Q: The target is a dinitrogenase iron-molybdenum cofactor biosynthesis domain-containing protein from Paenibacillus: MAYKLAVGSSDGEVVDQHFGRSERFYIYEVEDTGTWSLLEVRDNVTNREEGEHHGGELARTIDLLQDCSRVLVMQIGQGAQQSLKSLGITVYSSRGTVEDALGKLIAFESKRRNRSFLDRSQAE

The starting binder is this nanobody, numbered sequentially: DVQLVESGGGLVQPGGSLRLSCAASESFLSGEPMAWYRQGPGEQRELVAVIAPRGGTKYADSVKGRFTISRDNAKNMVYLLMSNLRPEDTAVYYCNRSTNSPWGQGTQVTVSS

Here is the predicted structure of the unmutated complex.
Amino acid sequence: MAYKLAVGSSDGEVVDQHFGRSERFYIYEVEDTGTWSLLEVRDNVTNREEGEHHGGELARTIDLLQDCSRVLVMQIGQGAQQSLKSLGITVYSSRGTVEDALGKLIAFESKRRNRSFLDRSQAE
Amino acid sequence: DVQLVESGGGLVQPGGSLRLSCAASESFLSGEPMAWYRQGPGEQRELVAVIAPRGGTKYADSVKGRFTISRDNAKNMVYLLMSNLRPEDTAVYYCNRSTNSPWGQGTQVTVSS
């Protein structure tokens, strides 16, 4: 099953956005095989406009990413992380290049799925 | 209030080349990544290429090695050089910074013998 992963990045090359102040997300589709492709770029208009205000920015950012099951950002506050978790969105934090962070995340996800399958097979 | 004008499309034979252009206002390209998308007949719009403000590029697997995205920040232009065109590249091509920004009218590319 393919899934969508949102990466917080200003330029698409490094993971450099704090979730609460993210101006842009790169949306990737990740296949069961572990291959990935960039699907689109989404602007977080609320955080990009001058004079944007307080309250509501977290909810608008979450609405922007509602079709994503994973989020990858440089940093995220505990409140935002809990909100995403309660909606079934897995959060990853990383620093460095997007390609390195994606590779590590996808390998981690693939290893977790294989371990869960093997564990259940053995328990039978 | 930002305008994007795509141009350079046309009818070309398989194996041919085209160069698409995207003209945008200064404020639209102010340090923004830019991308080309395409939508073929009966298909969903798909990403083709992205170029970062500092020039880094990413490509869809289907066009890698055949298409080159570039930008000229002094002229507020983004380009897509398409080489070795195939019938499956037939689509309306759009440029944009993000999918939740307004779209231009696009430019039609048709690859047919």

A: All structures and binding outcomes here are computed predictions, not measurements.

Q: What happens with S98T and T99R in the binder's CDR3?

A: Ser98 packs against target Arg42 and Asp43 and hydrogen-bonds to the latter, while Thr99 hydrogen-bonds to target Glu40 and the Val41 backbone. Predicted binding is weaker with the pair, so the start remains the reference. No reliable pose emerges to explain why.

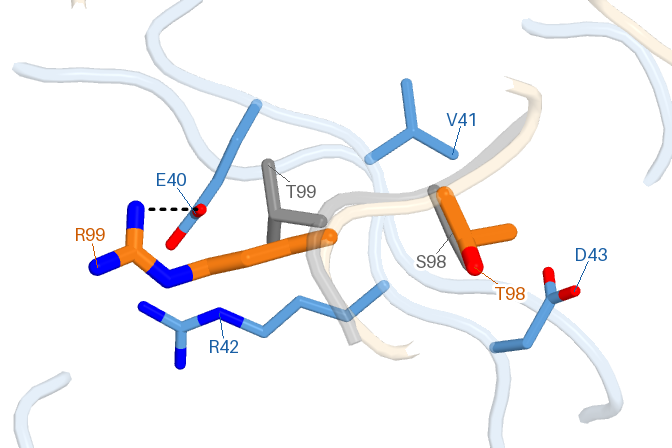
S98T and T99R near target Glu40 through Asp43, with old side chains gray, new ones orange and target residues blue. Throughout, dashed lines are the polar contacts of just the one model drawn; a bond that most other predictions lack is treated as absent in the text.

Q: And S98I alone?

A: This removes the serine hydroxyl that bonds to target Asp43. The candidate underperforms in silico. Its placement is uncertain, but a bulky nonpolar group may suit this polar spot poorly.

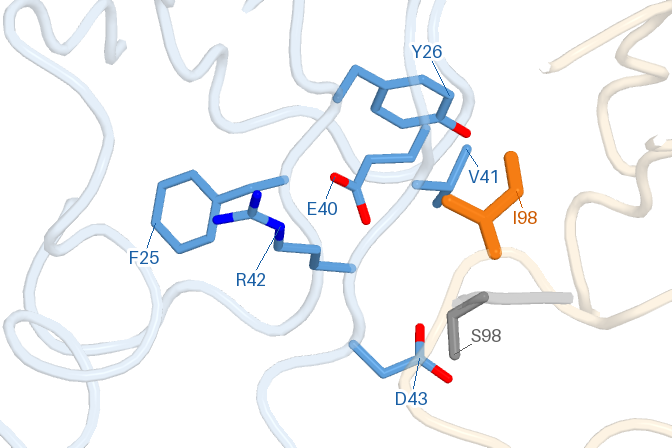
S98I laid onto the reference pose, near target Val41, Arg42 and Asp43.

Q: What about reversing a CDR1 charge with E32R?

A: Glu32 forms a salt bridge with target Arg24. The edit is computed to be favorable and joins the reference. Arg32 bridges to target Asp43 instead, which may outweigh having its positive charge near Arg24.

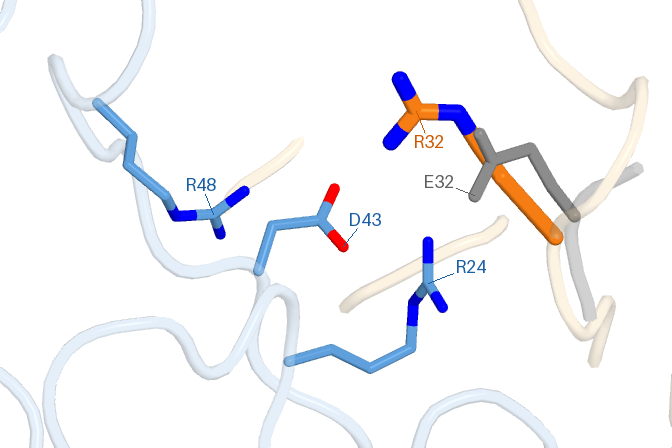
E32R beside target Arg24, Asp43 and Arg48.

Q: How does A52L fare in CDR2?

A: Ala52 rests against Asp11 in a target loop. Predicted affinity is much higher, and the reference now carries E32R and A52L. Leucine reaches target Gly12, Glu13 and Tyr26, while binder Pro33 gains contact with target Val41 and binder Asn100 with target Arg42. The broader packing probably more than repays two hydrogen bonds lost elsewhere.

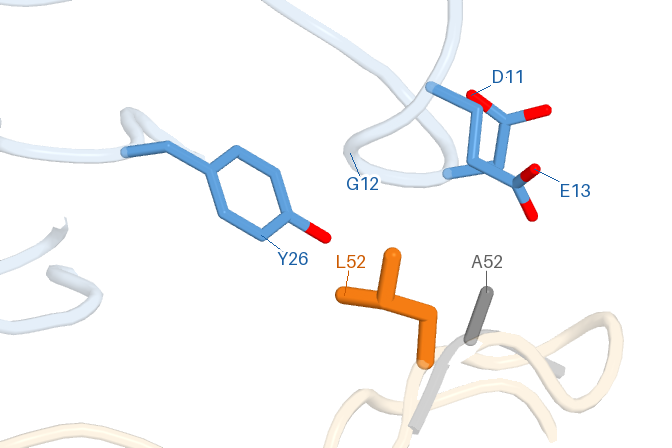
A52L among target Asp11, Gly12, Glu13 and Tyr26.

Q: What do V50L and R54N do in the same loop?

A: Val50 sits on target Leu38, and Arg54 forms a salt bridge with target Asp11. Together they make predicted binding much weaker. Leu50 only grazes the target, and neutral Asn54 gives up the bridge. Either loss could be responsible.

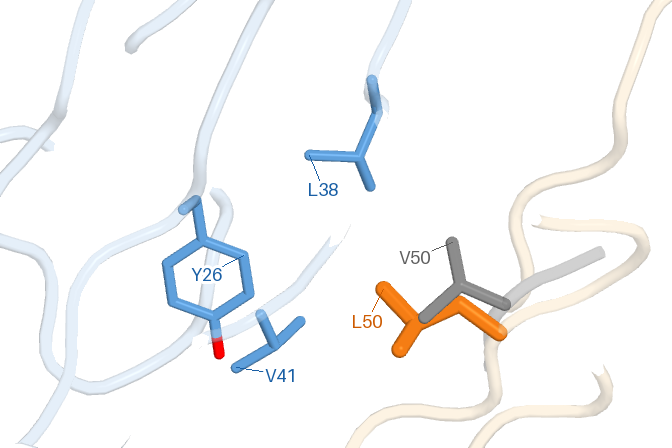
V50L near target Tyr26, Leu38 and Val41.

Q: Suppose L52F comes with R54E?

A: Leu52 covers target Gly12, Glu13 and Tyr26, and Arg54 pairs with target Asp11. This combination is computed to be unfavorable. Phe52 keeps leucine's partners, but Glu54 puts a negative charge beside that aspartate, suggesting repulsion.

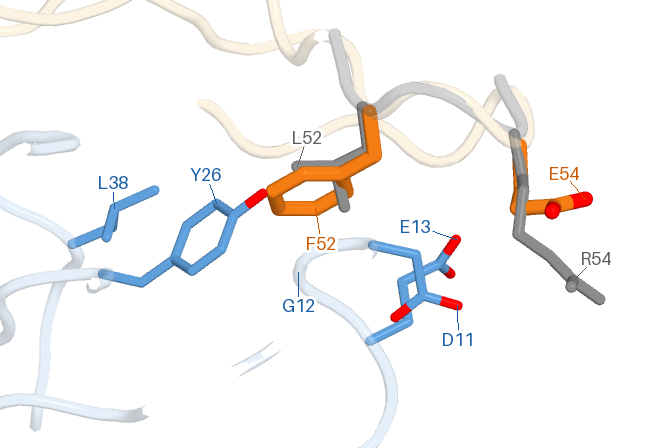
L52F and R54E near target Asp11, Gly12, Glu13 and Tyr26.

Q: Back in CDR1, what about R32P with P33L?

A: Arg32 bridges to target Asp43, and Pro33 nestles against target Arg24, Tyr26 and Val41. Predicted affinity is far lower. The complex cannot be modeled with confidence, though moving a rigid proline may reshape the loop.

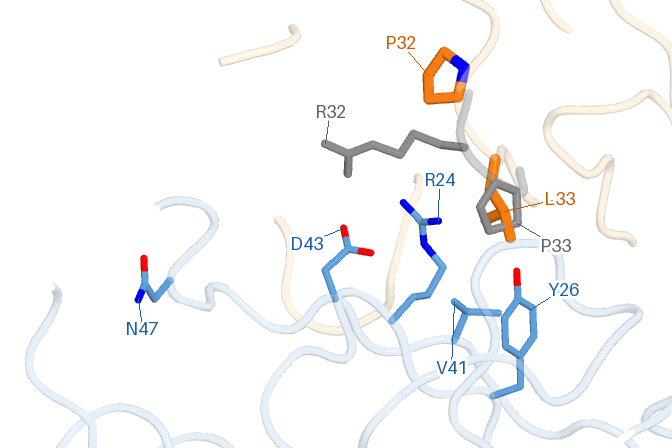
R32P and P33L near target Arg24, Tyr26, Val41 and Asp43.

Q: What does L52G do?

A: It removes the side chain lying on target Gly12, Glu13 and Tyr26. The candidate underperforms badly in silico. Glycine merely brushes target Asp11, and binder Pro33 loses target Val41, supporting the idea that position 52 needs bulk.

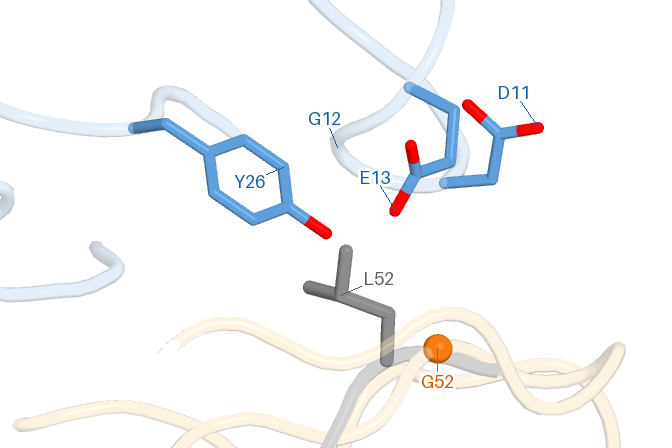
L52G beside target Asp11, Gly12, Glu13 and Tyr26.

Q: How about V50L together with S98T?

A: Val50 contacts target Leu38, and Ser98 hydrogen-bonds to target Asp43. The pair is computed to be strongly unfavorable. Both new residues still pack on the target, but binder positions 98 and 101 lose their hydrogen bonds to Asp43. That may be the cost, although neither edit is isolated.

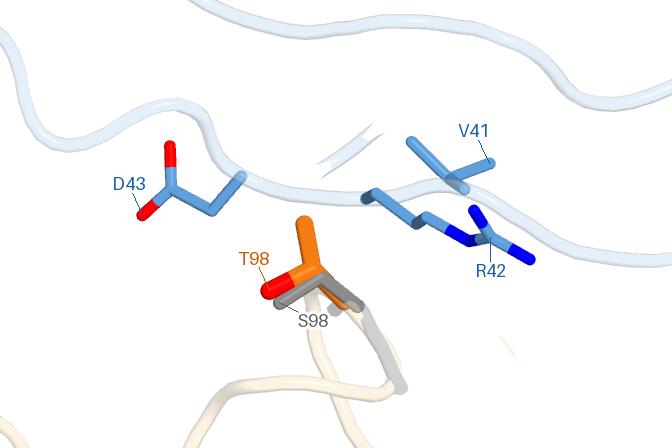
S98T against target Val41, Arg42 and Asp43.

Q: And R32D with P33F?

A: These replace the arginine bridging to target Asp43 and the proline on target Arg24, Tyr26 and Val41. Predicted binding is much weaker. Asp32 pairs with target Arg24 and Phe33 retains proline's other partners, but binder Tyr37, Val50 and Leu52 all lose packing. Perhaps the large ring displaces its neighbors, though the charge change could contribute.

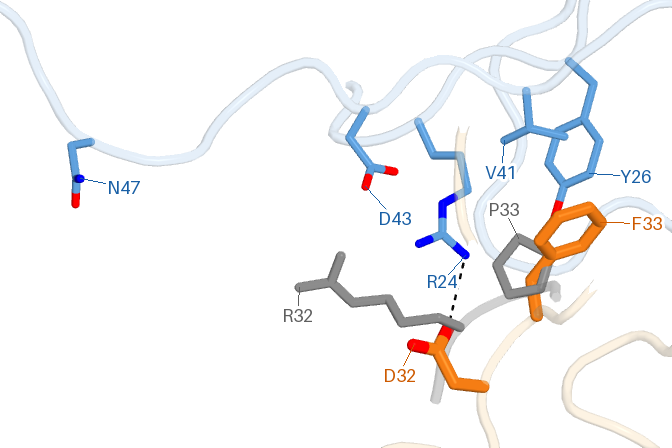
R32D and P33F near target Arg24, Tyr26, Val41 and Asp43.

Q: What comes of L29I?

A: Leu29, in CDR1, has no lasting contact with the target. Predicted affinity is essentially unchanged, and the reference keeps leucine. Isoleucine finds no steady partner either, which probably explains the tolerance.

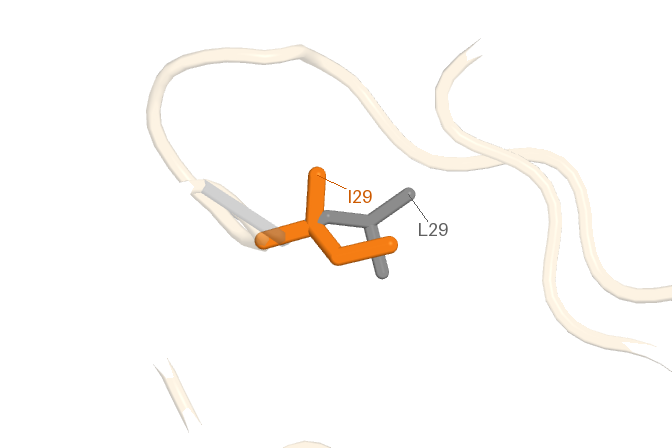
L29I, with no target residue close enough to draw.

Q: How does P53I fare in CDR2?

A: Pro53 leans on target Asp11. The edit is computed to be unfavorable. Isoleucine only skims target Ser10, Asp11 and Arg24, and binder Leu52 loses target Tyr26. Proline may hold the loop in a shape that fits.

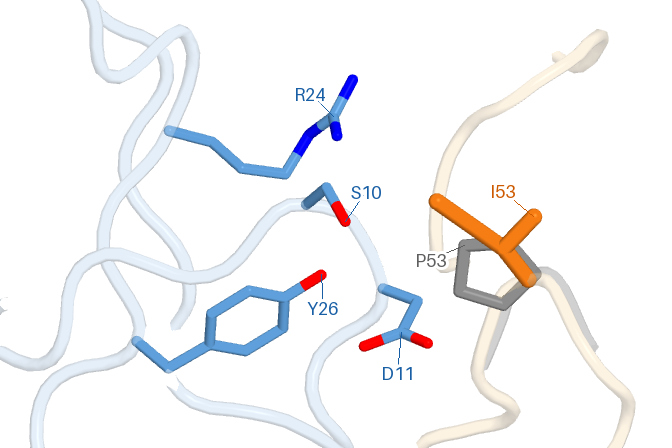
P53I near target Ser10, Asp11, Arg24 and Tyr26.

Q: What about L52F by itself?

A: Leu52 lies against target Gly12, Glu13 and Tyr26. Predicted binding is about the same, so leucine stays. Phenylalanine keeps those contacts and adds target Asp11, so either large hydrophobic residue seems adequate. This points to R54E as the liability in the earlier pair.

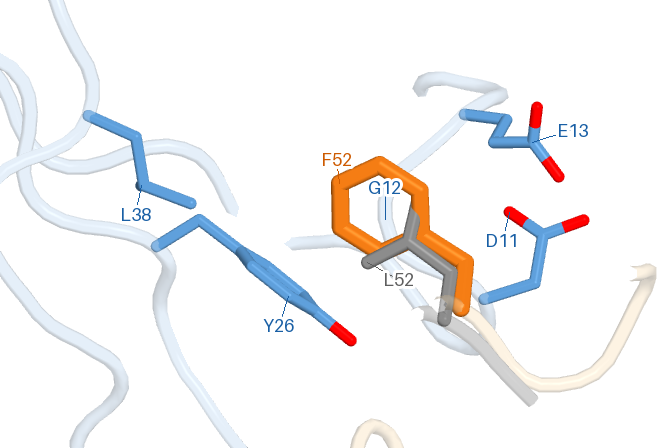
L52F among target Asp11, Gly12, Glu13 and Tyr26.

Q: And if L52F is combined with N100F?

A: Leu52 covers that same patch, while Asn100 in CDR3 touches target Arg42 and hydrogen-bonds to the Asp43 backbone. In silico, this candidate underperforms by a wide margin. Phe100 reaches target Leu64 but loses that bond, and binder Ser98 and Ser101 release the Asp43 side chain. Since L52F alone is neutral, N100F is the likely cause.

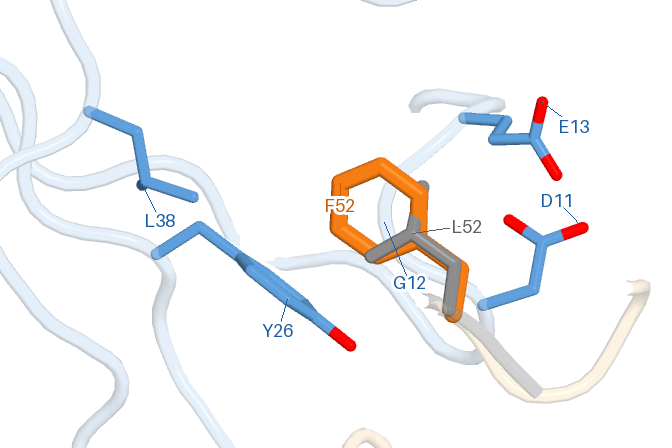
L52F in the double edit, near target Gly12, Glu13, Tyr26 and Leu38.

Q: What is the effect of S98D?

A: Ser98 sits against target Arg42 and bonds to Asp43. With aspartate, predicted affinity is far lower. There is no trustworthy pose, but repulsion from target Asp43 is plausible, perhaps compounding a poor tolerance for anything larger than serine.

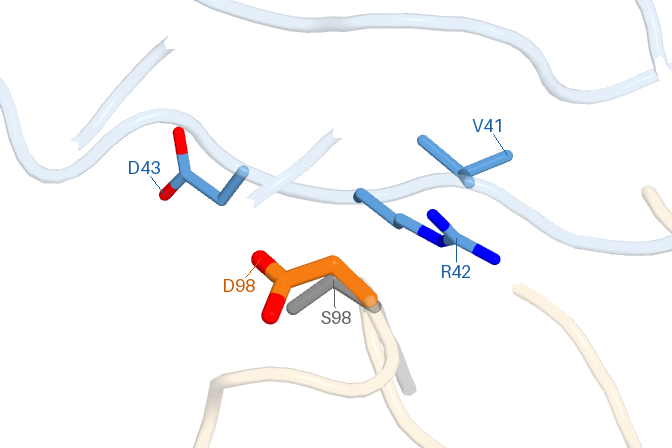
S98D near target Val41, Arg42 and Asp43.

Q: How do G31W in CDR1 and K58V in CDR2 perform?

A: Gly31 lightly touches target Arg24, and Lys58 grazes target Gly12, Tyr28 and Leu38. The result is computed to be very unfavorable. Val58 packs on target Leu38, Trp31 adds little, and binder Pro33, Asn100 and Ser101 lose contacts. The local contacts do not explain so large a drop.

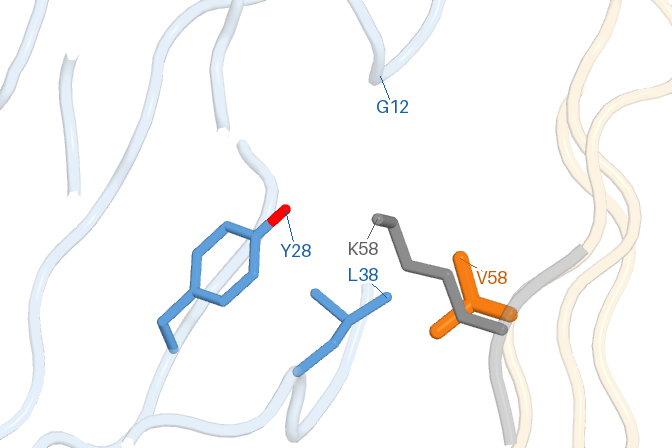
K58V beside target Gly12, Tyr28 and Leu38.

Q: What about T99M with N100Y?

A: Thr99 and Asn100 hydrogen-bond along the target strand at Glu40, Val41 and Asp43. Predicted binding becomes much weaker. No dependable pose is found; the larger side chains may prevent close pairing with that strand.

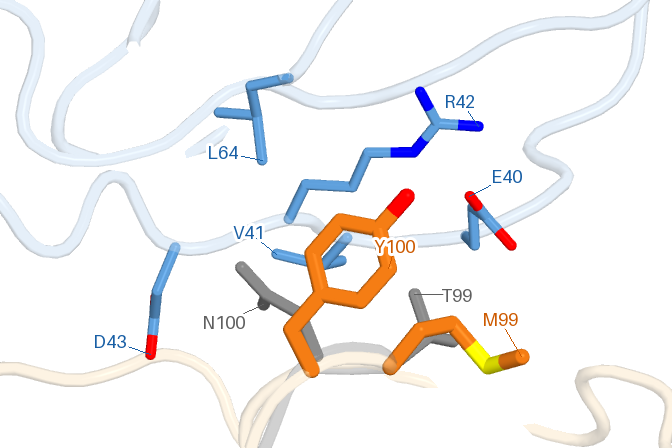
T99M and N100Y near target Glu40 through Asp43 and Leu64.

Q: What happens with V50I and G56K in CDR2?

A: Val50 rests on target Leu38, and Gly56 scarcely reaches target Glu13. This candidate outperforms the reference in silico and replaces it. Ile50 keeps valine's contact, Lys56 packs against target Glu13, and binder Lys58 gains a hydrogen bond to target Tyr28, though binder Arg32 loses its salt bridge. A positive side chain plausibly suits this acidic target loop, but neither edit can be credited alone.

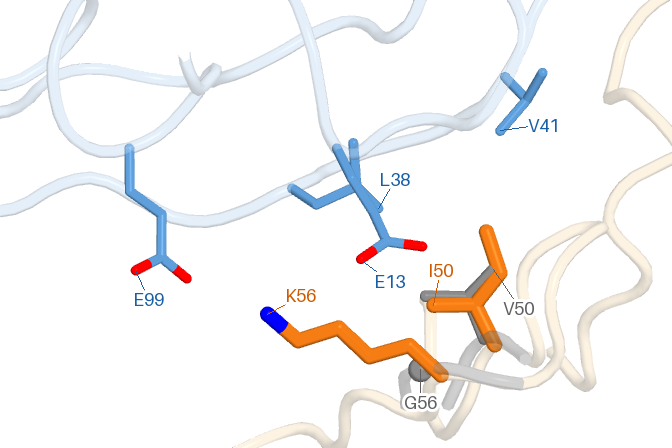
V50I and G56K near target Glu13, Leu38, Val41 and Glu99.

Q: Which design is best overall?

A: The one carrying E32R, V50I, A52L and G56K, with predicted binding far stronger than the start's: DVQLVESGGGLVQPGGSLRLSCAASESFLSGRPMAWYRQGPGEQRELVAIILPRGKTKYADSVKGRFTISRDNAKNMVYLLMSNLRPEDTAVYYCNRSTNSPWGQGTQVTVSS

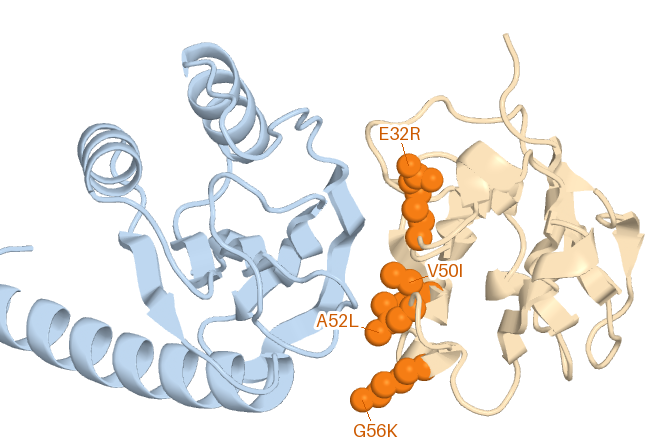
The final complex, with the target pale blue, the binder pale orange and the changed side chains as orange spheres.

Q: So what does this target want from a binder?

A: The predictions favor small polar residues in CDR3, where Ser98, Thr99, Asn100 and Ser101 hydrogen-bond along the target strand from Glu40 to Asp43, and binder Arg97 adds a salt bridge to Asp43. Every candidate that alters positions 98 to 100 underperforms in silico, so bulk or charge there looks risky.

In CDR2, they favor a large hydrophobic residue at 52, over target Gly12 and Glu13, with proline at 53 and a beta-branched valine or isoleucine at 50, on target Leu38. Positive residues appear to suit the acidic loop, with binder Arg54 meeting target Asp11 and binder Lys56 meeting target Glu13. They disfavor glycine at 52 and an acid at 54; leucine at 50 is suspect, though seen only in paired edits.

In CDR1, they favor keeping Pro33 against target Arg24, Tyr26 and Val41, and prefer arginine to glutamate at 32, although its salt bridge does not persist in the final model.